# Changing a minibinder against a Cupriavidus BON domain

A tryptophan on one of the target's helices is the most distinctive residue of this site. The target is a BON domain-containing protein from Cupriavidus, and the binder is a helical miniprotein of 63 residues. Nothing here was measured: structures and outcomes alike are predictions.

Target sequence: MSELNPAPGAGADHSQRATRVRSDASLHDLLCERLWRSGIDVSEVSVTVQEGAVTLEGAIGTRADRARVEDAIDRIPGVRAVENRVRVAPDRSSAGR

Starting binder: PTFLERVRNSDLPFPELIREAIERGELPADGYIDRIRELAKSDKIMRFLWKNYFPEDARRYPQ

Co-folded model of the target and the binder:
């Protein structure tokens, strides 16, 4: 009969690591500032930050813009990971030239 | 310049732009989130900012 594994030593002291990572709120503000000033239509994009991990959700107009947004986020200090869940919307308005 | 023009053209953080707009009388001190929600209905930058700076309000009052 197998017994349950005893808990490992989780002796992490929360206070000792208090300021190594930029706050999620501060990072979120910086990310939003970079996106709204990018010239890319990000009106349908939502940004979430948790412990430096960034999730992008929503929709954007082109694959190039989706990649540009990811690149802009990835360059920002304090971003530890980027999960890009943004979908490329079909061309909604452009009929031609 | 107006609040919307400063959001488009200034490099101040959005909380600072809000604070400045309140000081200028462009936004009410106790209702600015509602005003931003209204602007977000017709301005793409404000839509992004409303969704991302006031996510609890955006979830409660979806566009």
């Amino acid at each position: 009969m197998s017994e349950l594994n005893p808990a490992p030593g989780a002796g992490a002291d929360h206070s000792q690591r208090a300021t190594r990572v930029r706050s999620d709120a501060s990072l979120h503000d910086l990310l939003c500032e970079r996106l709204w000033r990018s010239g890319i239509d990000v009106s349908e994009v939502s940004v979430t930050v948790q412990e430096g991990a960034v999730t992008l959700e929503g929709a954007i107009g082109t694959r190039a813009d989706r990649a540009r947004v990811e690149d802009a986020i990835d360059r920002i200090p304090g971003v530890r990971a980027v999960e890009n869940r943004v979908r490329v919307a079909p061309d909604r308005s452009s009929a031609g030239r | 310049p107006t609040f919307l023009e400063r959001v488009r053209n200034s490099d101040l953080p959005f909380p600072e732009l809000i604070r400045e707009a309140i000081e200028r009388g462009e936004l009410p001190a106790d209702g600015y989130i509602d005003r931003i929600r209204e602007l977000a209905k017709s301005d793409k930058i404000m839509r992004f900012l409303w969704k991302n700076y006031f996510p609890e309000d955006a979830r409660r009052y979806p566009q």

The site ran from the target's helix (H28 to R37, including the tryptophan, W36) through an acidic loop (D41 to E44) into a strand (V45 to V47). Each candidate made one change to the binder and was compared with the working design, the best so far.

## R47I

R47I sent computed binding sharply down. In the binder's fourth helix, R47 had rested against target S43 and formed a salt bridge with E44. Isoleucine has neither the charge nor the reach for that, and the candidate could not be placed reliably on the target.

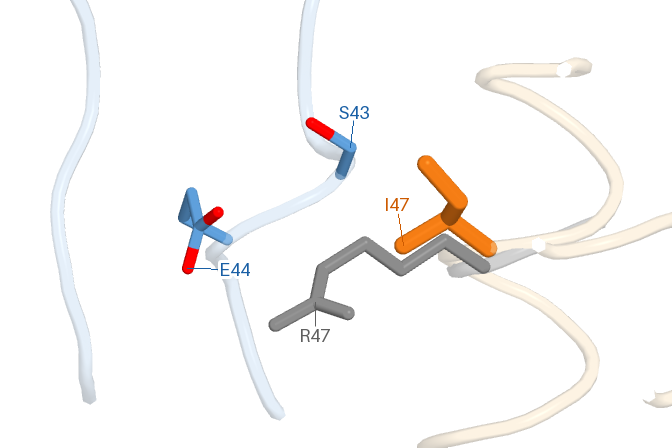
R47I beside target S43 and E44, with the old side chain gray, the new one orange and target residues blue. Each close-up shows one of several predicted models, with close polar atoms joined by dashes; the text follows the consensus of the predictions, so the two can differ.

## K51H

With K51H, computed binding went down. One helical turn beyond R47, this lysine also paired with target E44. Histidine, shorter and mostly uncharged, probably could not maintain the pairing, and it found no lasting contact in exchange.

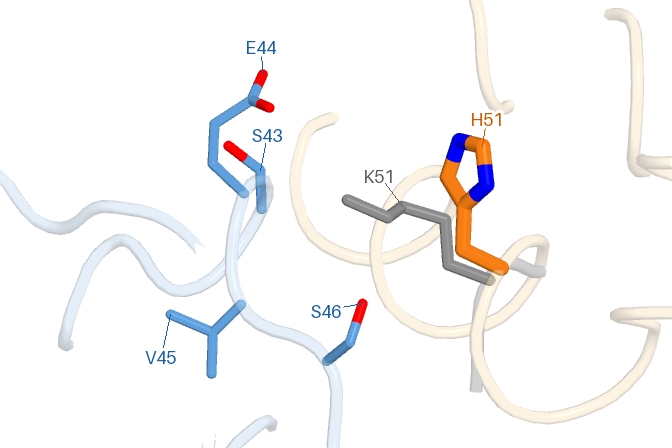
K51H with target S43, E44, V45 and S46.

## W50Y

W50Y left computed binding about level, and the change was not kept. Although position 50 lies in the fourth helix, neither aromatic side chain engaged the target consistently.

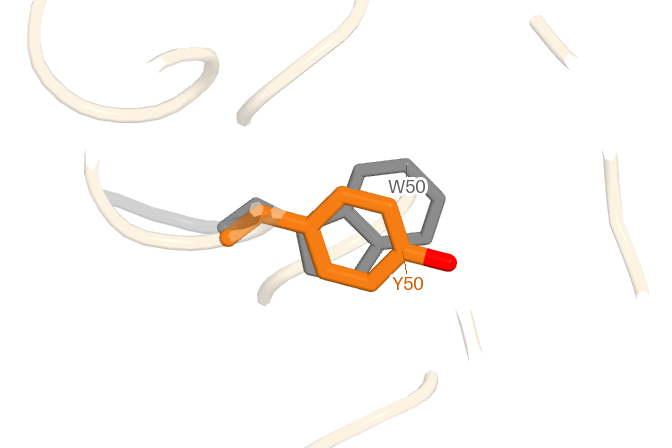
W50Y, with no target residue near enough to draw.

## F48K

Computed binding fell steeply with F48K. From the fourth helix, F48 had nestled among target C32, L35, W36 and V42. Lysine gave no dependable pose, presumably because burying a charge in such a nonpolar patch is costly.

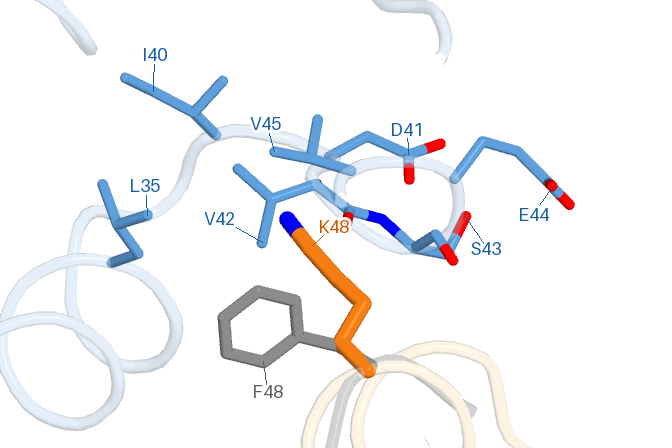
F48K laid onto the earlier pose, with target L35 and I40 through V45.

## L12E

L12E lowered computed binding. This loop position kept its backbone hydrogen bond to target R37, and binder D11 gained a salt bridge to the same arginine. However, binder V7 and L17 stopped lying against target W36, suggesting that leucine had helped organize the nonpolar side chains around that ring.

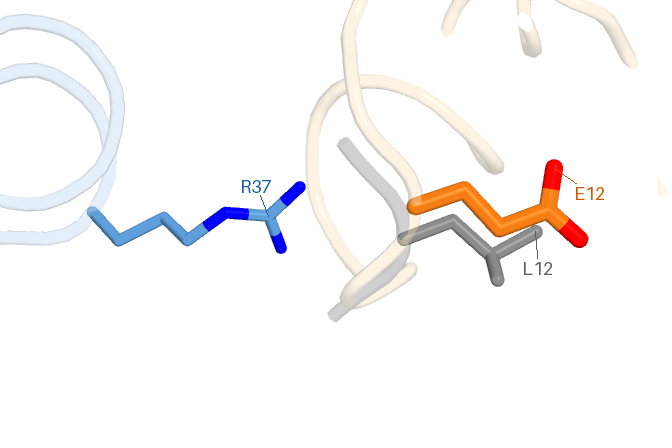
L12E beside target R37.

## L17G

L17G brought a large drop in computed binding. L17, in the second helix, had leaned on target W36. Glycine removes that surface and tends to loosen helices, and either effect might explain why no convincing complex emerged.

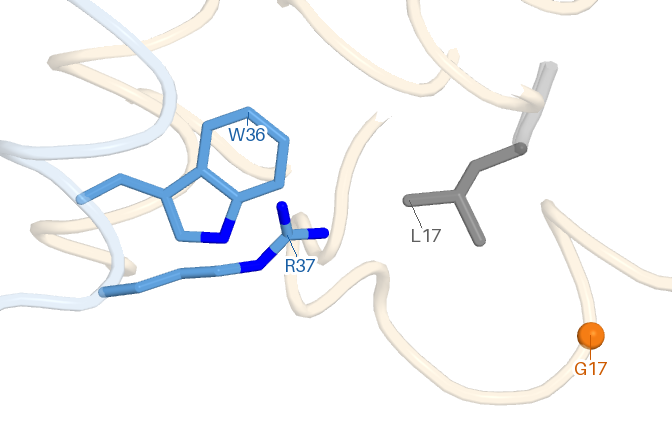
L17G laid onto the earlier pose, with target W36 and R37.

## L17E

Computed binding also went down with L17E. Glutamate did not take over leucine's contact with target W36, and the binder shifted. Binder V7 lost its hold on W36, and S10 its backbone bond to target R37.

In the new pose, binder R6 paired with target D29 and binder P13 met W36, but binder D11 came close to the like charge of target E33. Both changes at position 17 point to a preference for a nonpolar side chain.

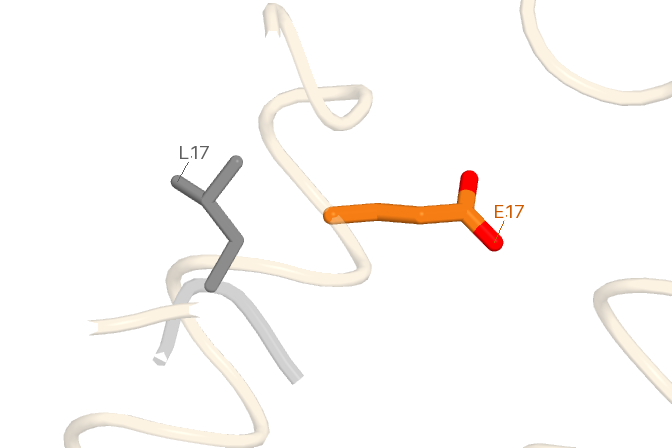
L17E, with the old binder laid onto the new pose and no target residue near enough to draw.

## N52T

N52T cut computed binding heavily and left the pose uncertain. N52, in the fourth helix, had touched target C32, bonded to H28 through its own backbone, and used its side chain to hydrogen-bond to the backbone of target V45 and V47. Threonine's short, branched side chain probably could not reproduce the amide's grip on that strand.

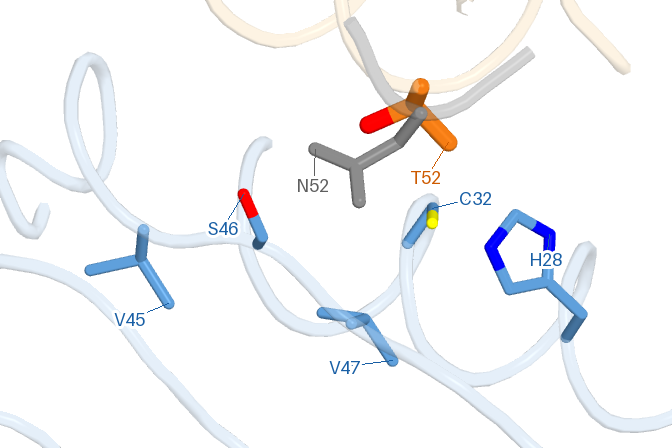
N52T with target H28, C32, V45, S46 and V47.

## F14I

F14I took computed binding far down. Isoleucine still touched target W36 from the second helix, as phenylalanine had. Yet binder L17 lost that ring, and the backbone bonds from binder V7 to W36 and binder L12 to target R37 disappeared, despite a new bridge from binder D11 to R37. Branching close to the backbone may have disturbed the local fit.

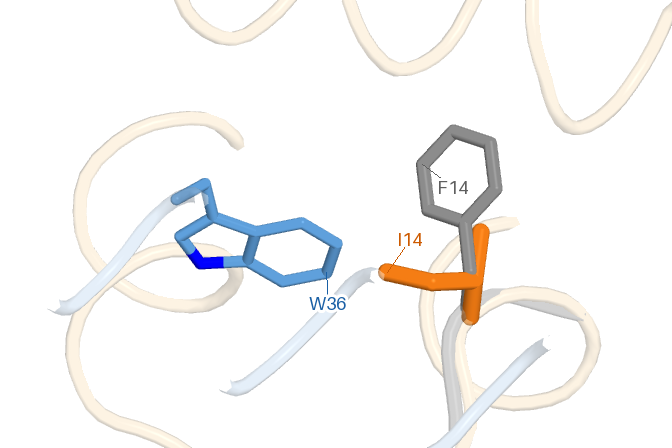
F14I and target W36, with the old binder laid onto the new pose.

## Y53D

Computed binding dropped markedly with Y53D. Tyrosine, in the fourth helix, had covered target D29 and C32 and hydrogen-bonded to the D29 backbone. Aspartate offered no ring and would bring negative charge toward target D29 and E33, a likely reason that no trustworthy pose was found.

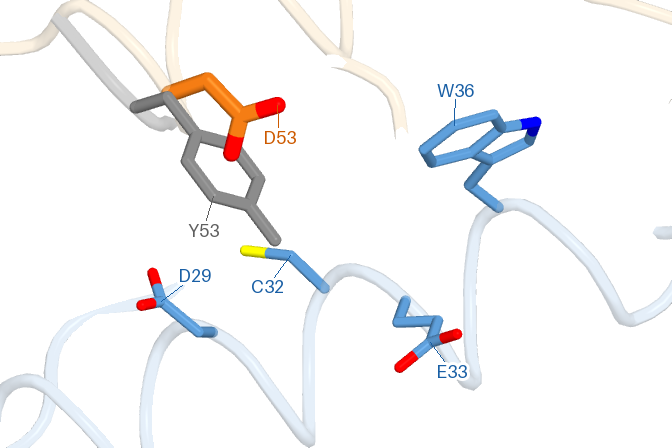
Y53D with target D29, C32, E33 and W36.

## F48H

F48H drove computed binding a long way down, with no reliable placement. Histidine keeps a ring, but it is smaller and more polar than phenylalanine. As with lysine, the patch around target L35, W36 and V42 appeared to need a more hydrophobic partner.

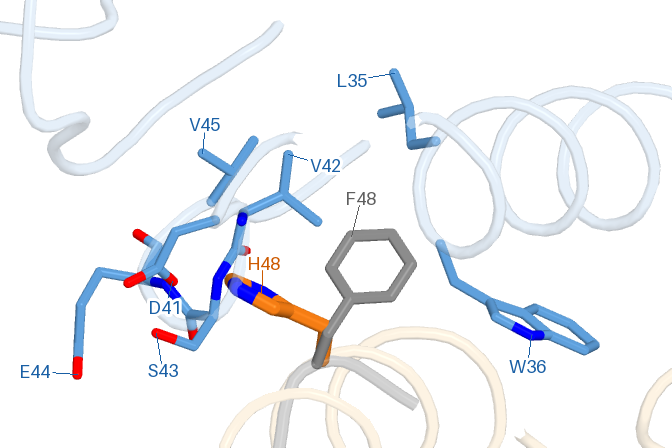
F48H laid onto the earlier pose, with target L35, W36 and D41 through V45.

## K51F

K51F made little difference to computed binding and was set aside. Phenylalanine traded the salt bridge with target E44 for contact with S46. Binder Y53 gained a hydrogen bond to target D29, while binder L12 lost its bond to target R37. The bridge thus seemed replaceable when the new side chain found another contact, which histidine had not.

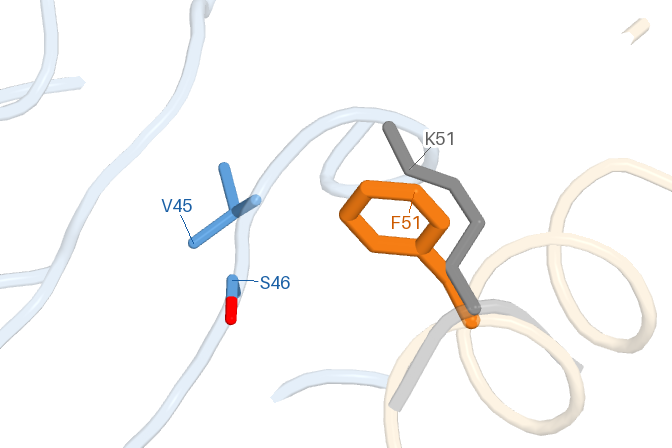
K51F with target V45 and S46, the old binder laid onto the new pose.

## P15K

Computed binding went up with P15K, and this candidate became the working design. Proline, in the second helix, had made no persistent contact, whereas lysine formed a salt bridge with target D29. A positive charge suits this acidic face of the target's helix, though removing proline may also have mattered.

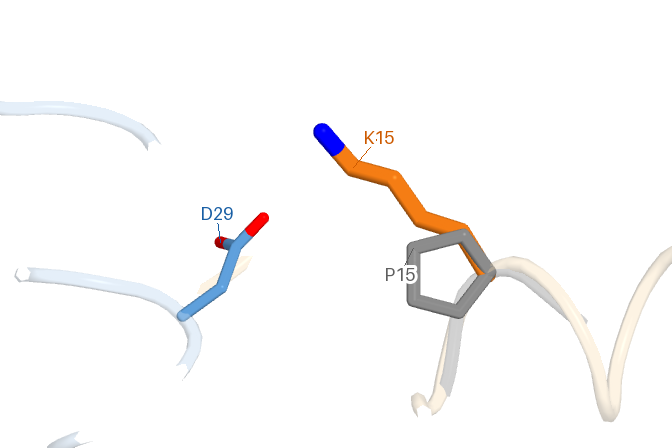
P15K beside target D29.

## I45D

I45D reduced computed binding. Aspartate still lay against target W36 from the fourth helix, but binder V7 lost its backbone bond to that tryptophan. A carboxylate is probably a poorer neighbour for the ring than isoleucine was.

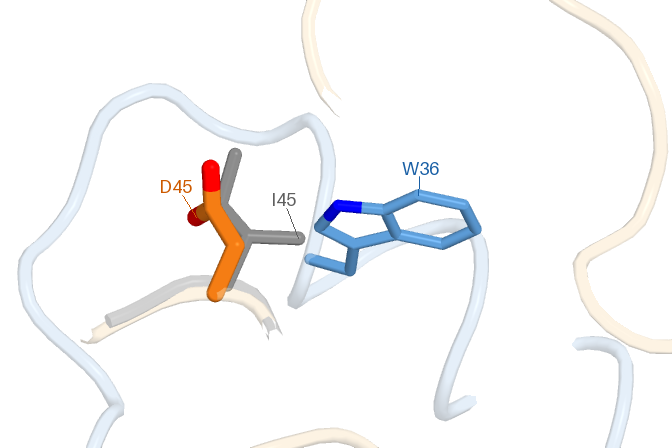
I45D beside target W36.

## F14L

F14L raised computed binding and joined P15K in the working design. Leucine met target W36 just as phenylalanine had, so the contacts alone did not explain the gain. Since isoleucine had fared so poorly, shape seemed to matter here beyond hydrophobicity.

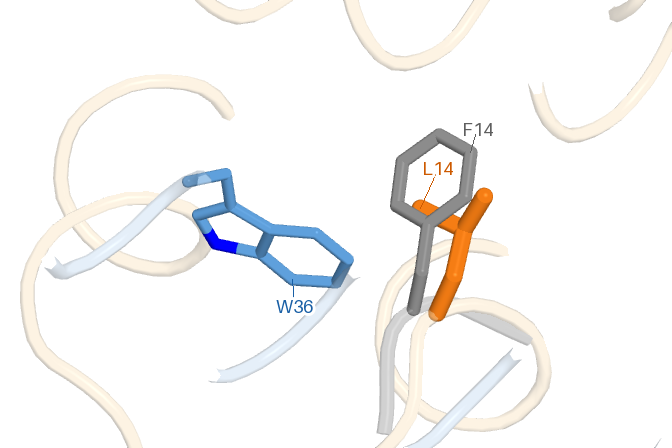
F14L beside target W36.

## W50Y on the P15K and F14L background

This time W50Y sent computed binding up, and it was carried forward. Neither side chain held on to the target, and the only contact to change was a lost one, between binder N52 and target S46. That does not account for the gain, which may have depended on the changes already adopted.

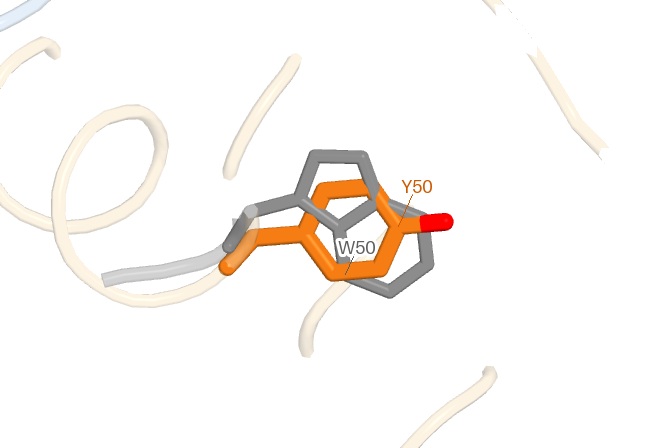
W50Y, with no target residue within drawing range.

## L14F

Restoring phenylalanine with L14F brought computed binding down. Position 14 still touched target W36, but binder Y53 lost that ring. Binder L17 regained W36 and binder K15 regained target D29, contacts that had lapsed in the working design. Even so, the comparison again favored leucine, perhaps because it left room for Y53.

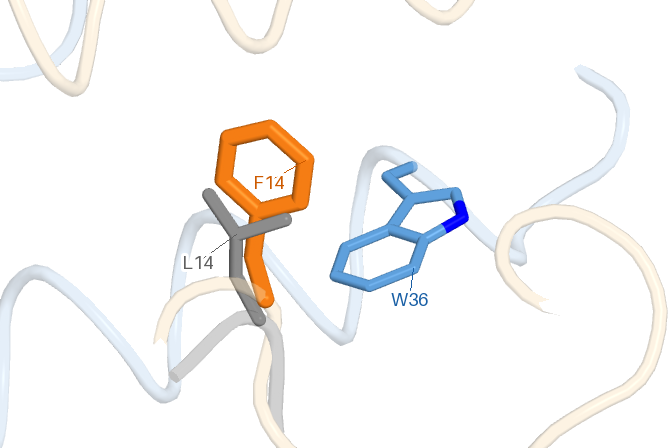
L14F beside target W36.

## Y53H

Y53H produced a large fall in computed binding. Tyrosine had by now spanned target D29, C32 and W36, whereas histidine retained only C32. The hydrogen bond to the D29 backbone vanished, as did binder N52's bond to target H28. Like aspartate, histidine probably lacked the reach and broad surface needed here.

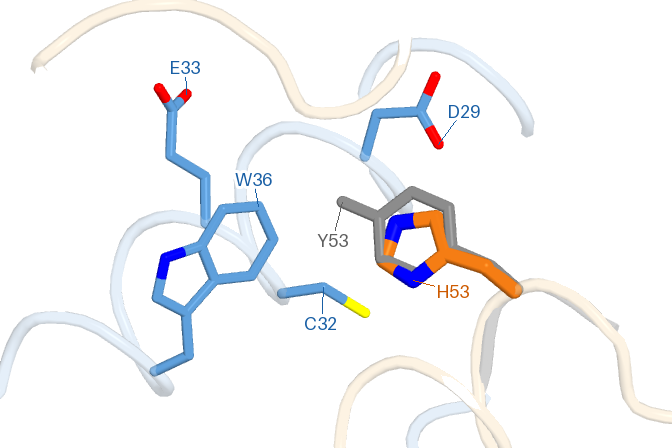
Y53H with target D29, C32, E33 and W36.

## I45D on the P15K, F14L and W50Y background

Here I45D pulled computed binding far down. Isoleucine had still been resting on target W36, but with aspartate no credible pose remained. In both backgrounds, then, the predictions disfavored an acid at this position.

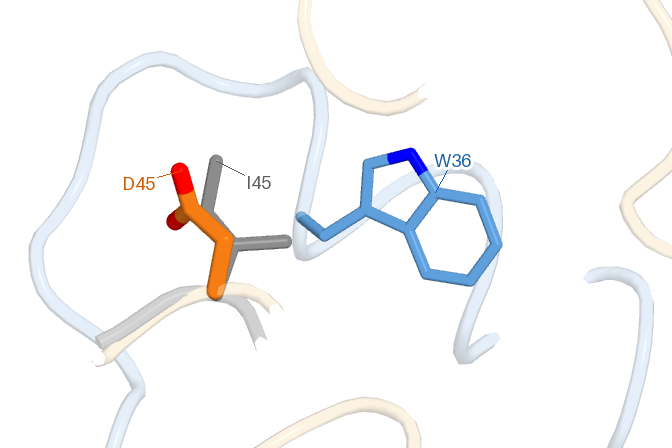
I45D next to target W36.

## What this target wants from a binder

The best design combined F14L, P15K and W50Y. Its computed binding was far above that of the start, and its interface was predicted with confidence.

Final binder: PTFLERVRNSDLPLKELIREAIERGELPADGYIDRIRELAKSDKIMRFLYKNYFPEDARRYPQ

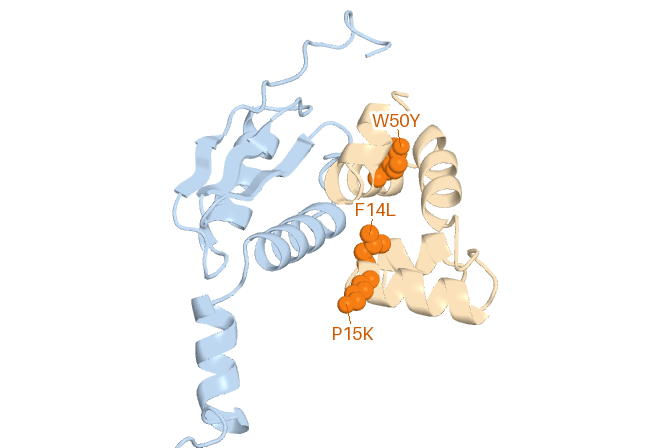
The final complex, with the target pale blue, the binder pale orange and the changed side chains as orange spheres.

The predictions favor a nonpolar surround for target W36, supplied by binder L14, I45, F48, L49 and Y53, with F48 extending across the neighbouring hydrophobic patch. Position 14 did best with leucine. Leucine was also preferred at 12 and 17, possibly for structural support, since L17 did not touch the target in the final model.

Around this core, they favor asparagine at 52 to bond to the target's strand, and tyrosine at 53 to reach the backbone of target D29. Binder K44, R47 and K51 supplied positive charges for target D41 and E44, although 51 tolerated phenylalanine. The backbone of binder V7, S10 and L12 held target W36 and R37. Lysine at 15 and tyrosine at 50 were favored, but neither had a steady final contact to explain why.

The changes to avoid, by these predictions, are acids at binder positions 12, 17, 45 and 53, polar or charged replacements for F48, isoleucine at 14 or 47, glycine at 17, threonine at 52, and histidine at 51 or 53.